The target was a Snf7 family protein from a Nitrososphaeria archaeon.

Target sequence: MQFSKMWFFKKRKEKVEVVQPLSKKIDESIGKLEVIRARLENRVKMLEARNRELFEAIVKAQLERDRDRAVVYANELAELRKMLRKAIHSELSLEGVIHRLQTAKDLDELSNVLAPLKEVLLEVGRDVKGIAPELSENISGVIDTFDEVSIQLGTFYESSILEPSLSEEAEKILTEASTIAAERAKSKLSKIEV

Starting minibinder: GIYFKTEADKLDYILLLQEAKGEDNPVFILEYFVDIVEIVHKNNGGDHPDVKELHSLTWELADLIANPESDEDDIQDVIAEIIELAERDLQ

Modelled complex:
């Protein structure tokens, strides 16, 4: 009986250890994504400050009647604005990924959302690579963790049988980011008295 | 017509309009249009009929984009209308 109790207790412990490492890896991924989002937010603030500096430089160049410098600064401003829009959209998409991971009720629901969330992270990684390559690398690390967890969940839980296209979940997250961005635009418009 | 108090504001308006015309993502286009409305309001005031029209159309675009069931053709139609108005005001 003593030997049988030790074997039974050990076998139960092994199952708990497998499930706990997967859940812990996802919790750690949420934490990493929160750090990445916060760093991207700081990068956005830096780009916004640079945007203001470039605009002031255009005004100064025009007052000095230096057209060549004004054109150079205007071109730099246009490129900066493209980078800024991508950074803001990427930050919103990361918030969507974090929220979806946090609201997954169990490992079965989680197994159904990791692939579409990976699709969103791949897009974010591509979009931030030019402005924050270190954050793009950190995102790749989270994607690697998603792949590891997805493989282990595949051997532990089966994928949904009646699952819609995996791209539908990714599109939902990106649509939510667009909705938030549009609502922020309306907030800016409401401050303009007409 | 639309008045510009500075050459910097006129240049910024032209650049924003060019950037909006070259952009495919409606959310980014909306953001360019918000910046355009800010410039024309700063330079002409909120009582100017074209400022009111640009503001109203840009608000309508924001509403369409915020609604995931919006028809993509309706979004493109409002974008085209804003661009037409903004180009007319530049003349």
């Amino acid at each position: 009986m003593q030997f049988s109790k030790m074997w039974f207790f050990k076998k139960r412990k092994e199952k708990v250890e497998v499930v706990q490492p997967l859940s812990k890896k996802i919790d750690e991924s949420i934490g990493k994504l929160e750090v990445i989002r916060a760093r991207l937010e700081n990068r956005v603030k830096m780009l916004e400050a640079r945007n203001r500096e470039l605009f002031e430089a255009i005004v100064k160049a025009q007052l000095e009647r230096d057209r060549d410098r004004a054109v150079v600064y205007a071109n730099e401003l246009a490129e900066l604005r493209k980078m800024l829009r991508k950074a803001i959209h990427s930050e919103l998409s990361l918030e969507g990924v974090i929220h979806r991971l946090q609201t997954a009720k169990d490992l079965d629901e989680l197994s159904n959302v990791l692939a579409p969330l990976k699709e969103v992270l791949l897009e974010v990684g591509r979009d931030v690579k030019g402005i924050a390559p270190e954050l793009s690398e950190n995102i790749s690390g989270v994607i690697d963790t998603f792949d590891e967890v997805s493989i282990q969940l595949g051997t532990f839980y089966e994928s949904s049988i009646l699952e819609p296209s995996l791209s539908e979940e990714a599109e939902k997250i990106l649509t939510e980011a667009s909705t938030i961005a549009a609502e922020r635009a309306k907030s800016k418009l409401s401050k303009i008295e007409v | 017509g639309i008045y510009f108090k500075t050459e910097a504001d006129k240049l910024d308006y032209i650049l924003l309009l060019q950037e909006a015309k070259g952009e495919d993502n409606p959310v980014f286009i909306l953001e360019y249009f918000v910046d355009i409305v800010e410039i024309v309001h700063k330079n002409n005031g909120g009582d100017h009929p074209d400022v009111k029209e640009l503001h109203s159309l840009t608000w309508e675009l924001a509403d369409l984009i915020a609604n995931p069931e919006s028809d993509e053709d309706d979004i493109q139609d409002v974008i085209a209308e804003i661009i037409e108005l903004a180009e007319r005001d530049l003349q």

Every structure and outcome here was computed, so the verdicts reflect predictions rather than measured affinities.

We began by changing the binder's Glu38 to Gln, on its second helix, where the glutamate lay against the target's Ile192. Predicted affinity worsened, and we kept the starting design. Glutamine still touched Ile192, so the contacts did not explain the drop.

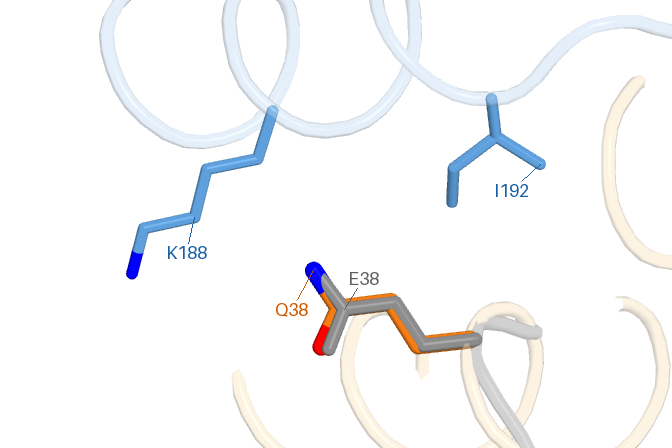
Binder Glu38 to Gln near target Lys188 and Ile192, with the old side chain gray, the new one orange and target residues blue. These views use one predicted model apiece and draw its polar contacts as dashes; the text goes by what most predictions agree on, which may be fewer bonds.

Next came Ile65 to Ala on the third helix, where isoleucine rested on the target's Ala182. This variant was predicted to bind better than the start, and we carried it forward. Alanine only grazed Ala182, and binder Ala66 lost a backbone hydrogen bond to target Thr179. However, binder Val27 reached target Ala181, and binder His55 gained a hydrogen bond to the target's Ile192 backbone. Less bulk probably let the helices settle closer.

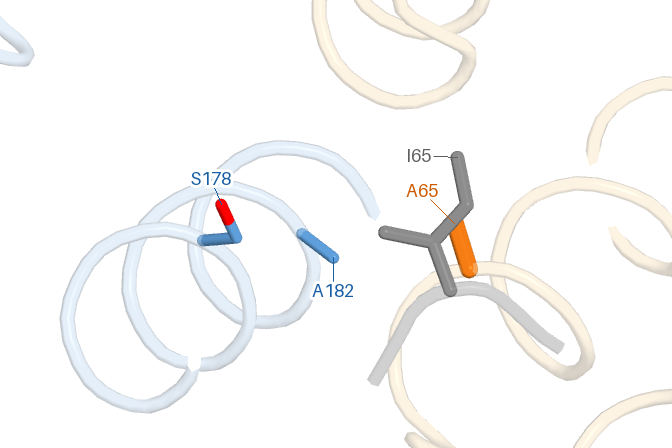
Ile65 to Ala, with target Ser178 and Ala182.

On the first helix, Leu15 contacted the target's Ala74. Leu15 to Ile gave essentially no change in predicted binding, so leucine stayed. Isoleucine brushed target Ile58, Leu77 and Arg81, suggesting that a similarly sized hydrocarbon could serve here.

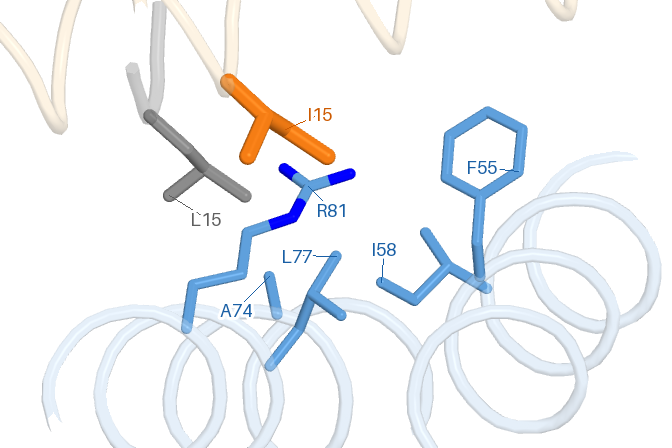
Leu15 to Ile, with target Phe55, Ile58, Ala74, Leu77 and Arg81.

We then tried Asp12 to Glu, at a residue that touched the target's Phe55 and formed a salt bridge with its Arg81. Against the best design so far, modelled binding was stronger, and we adopted the change. Glutamate kept both contacts, while binder Leu15 met Phe55 and binder Glu19 also paired with Arg81. The extra carbon may have let the helix sit more favorably, although binder Ala8 and Leu16 lost contact with target Val59 and Arg81, respectively.

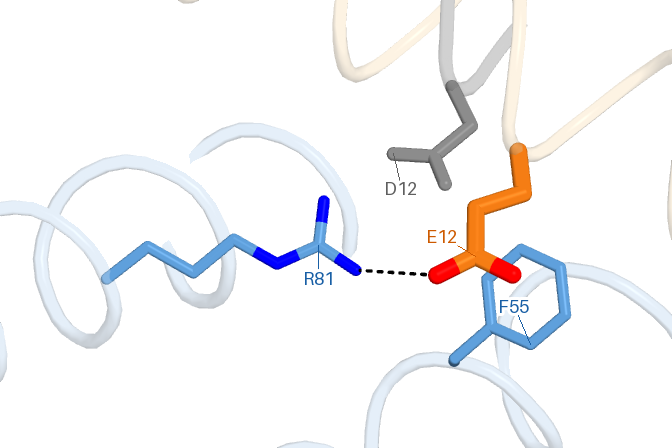
Asp12 to Glu, with target Phe55 and Arg81.

The next step combined Leu15 to Trp, Val34 to Ile, Glu38 to Tyr and Ala62 to Tyr. On the target, Leu15 had touched Phe55; Val34, the patch of Ala185, Lys188 and Leu189; Glu38, just the edge of Ile192; and Ala62, Lys186. Predicted affinity fell sharply, and we discarded the set. No reliable bound arrangement emerged. Crowding was plausible, with three new aromatic side chains, but no single change could be blamed.

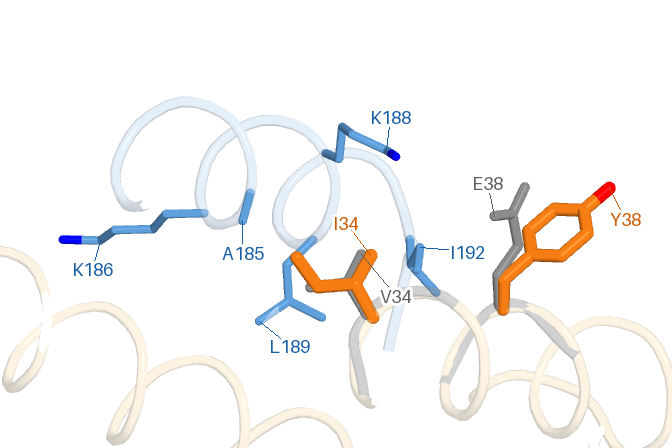
Val34 to Ile and Glu38 to Tyr, laid onto the earlier design's pose beside target Ala185, Lys188, Leu189 and Ile192.

Glu38 to Asp shortened the side chain that skimmed the target's Ile192. The variant was predicted to bind worse than the best design so far, so glutamate remained. Aspartate lay against Ile192, and binder Ala8 regained target Val59, leaving the decline unexplained.

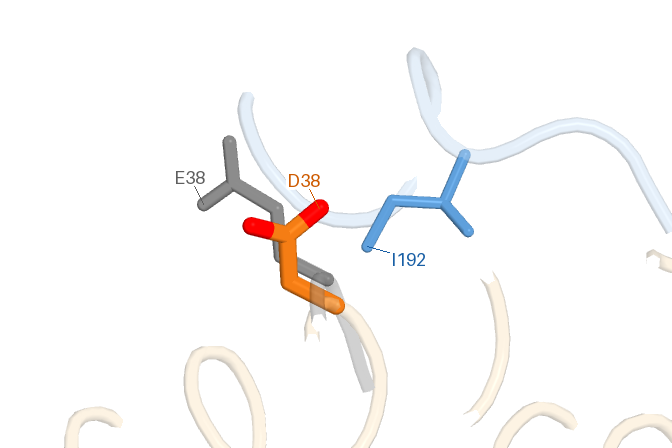
Glu38 to Asp, with target Ile192.

On the second helix, Val27 nestled against the target's Ala181 and Ala182. Val27 to Ala made a much worse binder in the prediction, and was dropped. Alanine touched target Ser178 instead, and farther away, binder Leu11 and Leu15 both lost target Phe55. Valine's branches may have helped seat the whole binder.

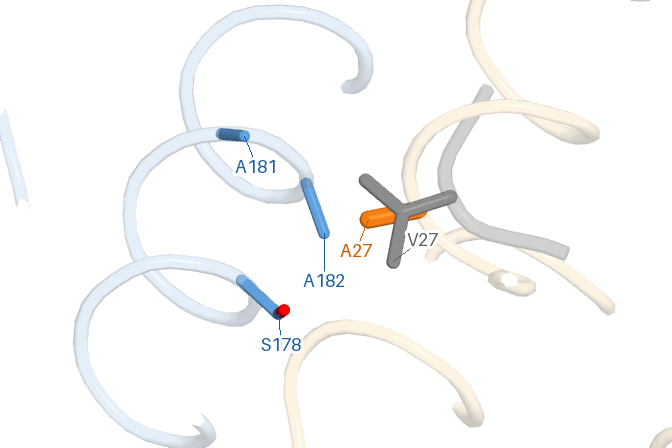
Val27 to Ala, with target Ser178, Ala181 and Ala182.

Then came Leu11 to Ile, Trp59 to Met, Ala66 to Ile and Glu72 to Tyr. Leu11 had contacted the target's Phe55, Ile58, Val59 and Gln62, and Trp59 its Lys186, Leu189 and Ser190. Ala66 had grazed target Thr179, Ala182 and Glu183, while Glu72 had no lasting partner. Predicted binding was stronger, and this became the best design so far.

Ile11 retained Val59 and Gln62, Met59 kept the tryptophan's partners, and Tyr72 had no steady contact. Ile66 now pressed against the target's Ala182, Glu183 and Lys186, and binder Ala8 recovered Val59. Fuller packing at position 66 could have helped, but no variant tested it alone.

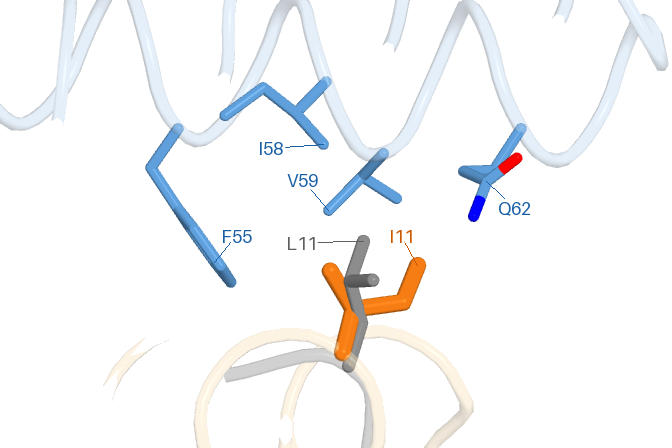
Leu11 to Ile, with target Phe55, Ile58, Val59 and Gln62.

We next tried Glu38 to Ile. By now the glutamate paired with the target's Lys188 as well as touching Ile192. Predicted affinity was about the same, and glutamate stayed. Isoleucine kept Ile192 but could form no salt bridge, and binder His55 lost its hydrogen bond to the Ile192 backbone. Hydrophobic contact perhaps compensated, in a way the polar glutamine and aspartate could not.

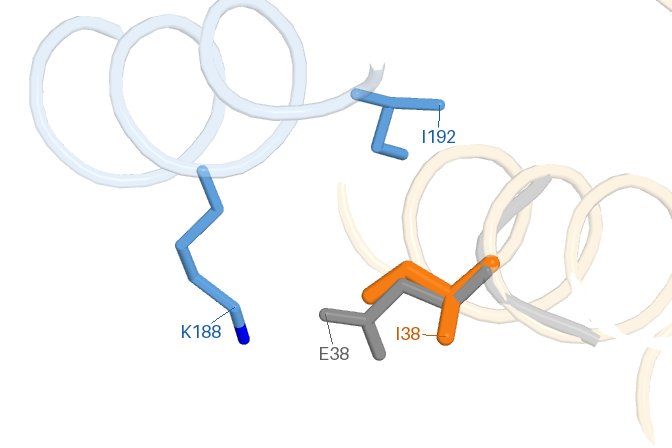
Glu38 to Ile, with target Lys188 and Ile192.

Another step joined Glu19 to Asp, Tyr32 to Phe, Val37 to Ile and Ala62 to Asp. Their target partners had been Ala78 and Arg81 for Glu19, Arg85 for Tyr32, Leu189 and Ile192 for Val37, and Lys186 for Ala62. The variant was expected to bind far worse than the best design so far, and we left it behind.

Most contacts survived, and Asp62 added a hydrogen bond to the Lys186 backbone. But Asp19 lost Ala78, and binder Leu15, Val27 and Asp35 lost target Ile58, Ala182 and Lys188, respectively. Together, the changes seemed to loosen both of the first two helices' hold.

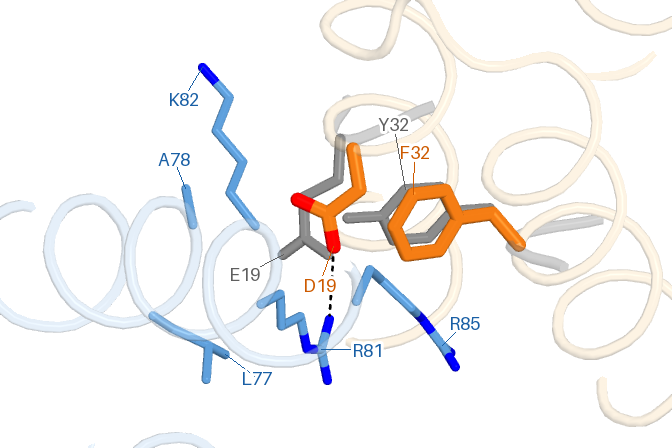
Glu19 to Asp and Tyr32 to Phe, with target Ala78, Arg81 and Arg85.

Val27 to Gly removed a side chain that now touched the target's His89, Ala181 and Ala182. The prediction was a worse binder, so valine stayed. Glycine made no stable contact, and binder Glu31 lost its hydrogen bond to His89. As with alanine, lost packing was the likely cause.

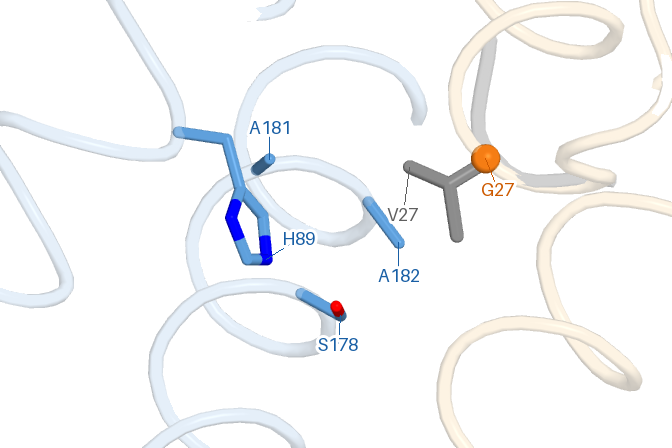
Val27 to Gly, with target His89, Ala181 and Ala182.

We then combined Glu7 to Tyr, Glu23 to Ile, Phe28 to Tyr and Glu31 to Met. Glu7 and the loop residue Glu23 had brushed target Leu63 and Lys82, respectively. Phe28 had covered target Arg85, Lys86 and His89, while Glu31 had a salt bridge to Arg85 and a hydrogen bond to His89. Modelled binding was weaker than for the best design so far, which we retained.

Tyr7 reached target Gln62 and Leu63, and Ile23 had no steady partner. Tyr28 and Met31 merely lay against Arg85, and binder Val27 also lost His89. Those losses may have outweighed the new packing.

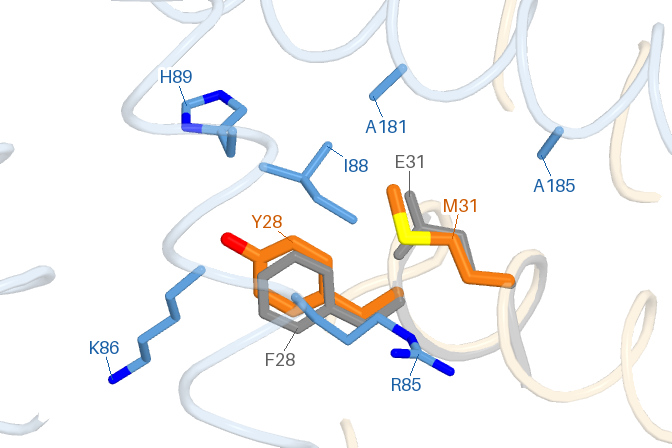
Phe28 to Tyr and Glu31 to Met, with target Arg85, Lys86 and His89.

Next were Leu16 to Lys, Phe28 to Gln, Tyr32 to Lys and His55 to Asp. Leu16 had skimmed the target's Arg81, and both aromatics had rested on its Arg85, with Phe28 also covering Lys86 and His89. His55 had touched target Leu189, Ile192 and Val194, hydrogen bonding to the backbone of the first two. Predicted affinity dropped steeply, and we kept none of these changes.

Gln28 hydrogen bonded to Arg85, but the new lysines put positive charge beside Arg81 and Arg85, and Asp55 retained only Val194. Repulsion and the lost backbone bonds could both have contributed.

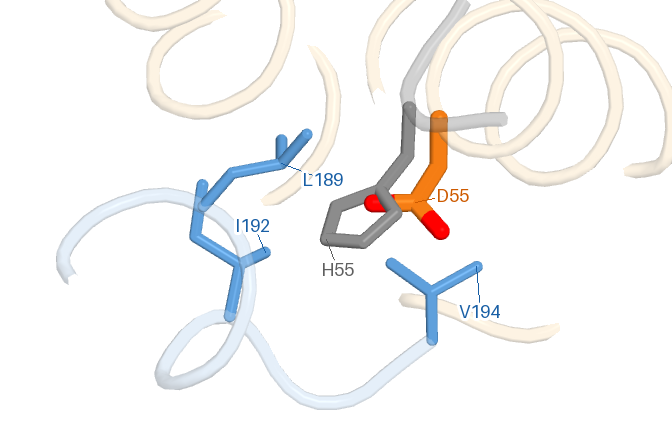
His55 to Asp, with target Leu189, Ile192 and Val194.

We also tried Glu19 to Gln, Glu31 to Val, Lys52 to Arg and Ala65 to Leu. Glu19 had engaged the target's Ala78 and Arg81, and Glu31 its Arg85 and His89. Lys52 and Ala65 had grazed target Val194 and Ala182, respectively. This variant was predicted to bind much worse than the best design so far, and was set aside.

Gln19 hydrogen bonded to the Ala78 backbone and Arg52 leaned on Val194, but neither Gln19 nor Val31 could keep the salt bridges to the arginines. Leu65 restored bulk with little contact. Either the lost charges or that bulk might have mattered.

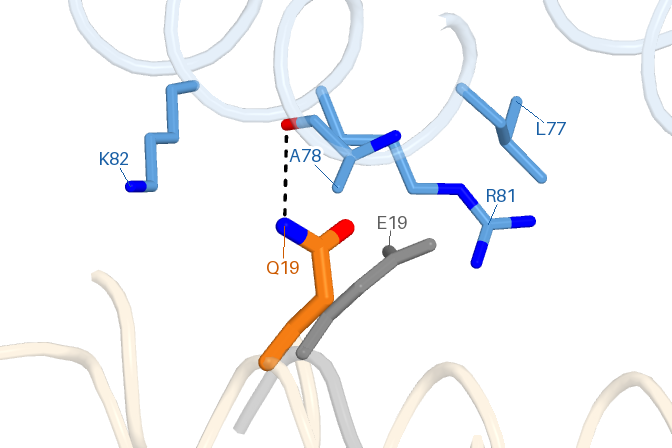
Glu19 to Gln, with target Ala78 and Arg81.

Leu15 to Phe replaced a side chain lying against the target's Phe55 and Ile58. The prediction was a far worse binder, and leucine stayed. The ring contacted target Ala74 and Leu77 instead, and binder Glu19 lost its salt bridge to Arg81. It was probably too large for leucine's place, consistent with the earlier tryptophan variant.

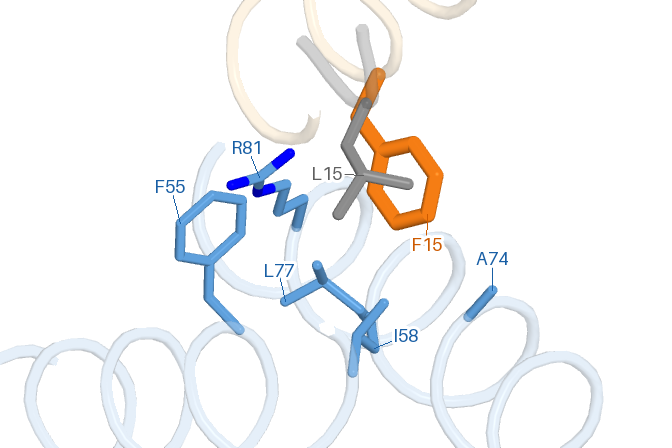
Leu15 to Phe, with target Phe55, Ile58, Ala74, Leu77 and Arg81.

The best design overall carried Leu11 to Ile, Asp12 to Glu, Trp59 to Met, Ile65 to Ala, Ala66 to Ile and Glu72 to Tyr. It had a confidently modelled interface and was predicted to bind far better than the start.

Final sequence: GIYFKTEADKIEYILLLQEAKGEDNPVFILEYFVDIVEIVHKNNGGDHPDVKELHSLTMELADLAINPESDYDDIQDVIAEIIELAERDLQ

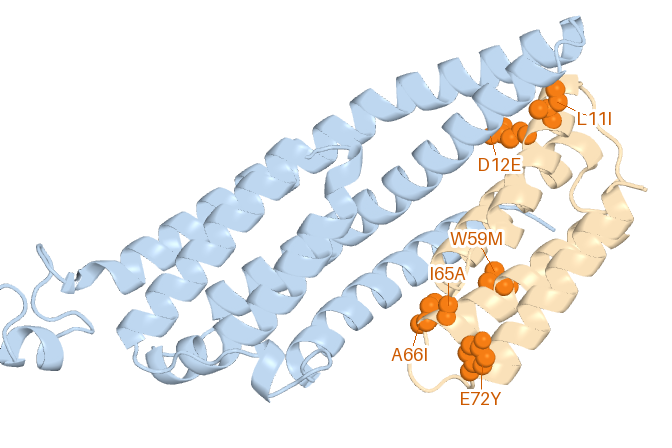
The final complex, with the target pale blue, the binder pale orange and side chains that differ from the start as orange spheres.

So what did this target want? The predictions favored acids facing its basic residues: binder Glu12 and Glu19 at Arg81, Glu31 and Asp35 at Arg85, and Asp63 at Lys186. They favored medium-sized aliphatic residues at binder positions 11 and 15 against the target's Phe55, Ile58 and Val59 patch, valine at 27, a small residue at 65, and glutamate or isoleucine at 38. On evidence from grouped changes only, they also favored binder Phe28 over target Arg85 and His89, His55 bonded to the target backbone, and Met59 and Ile66 around target Lys186.

They disfavored aromatic bulk at binder position 15, shrinking Val27, and glutamine or aspartate at 38. Less certainly, they argued against removing the arginines' acidic partners or placing lysines beside them.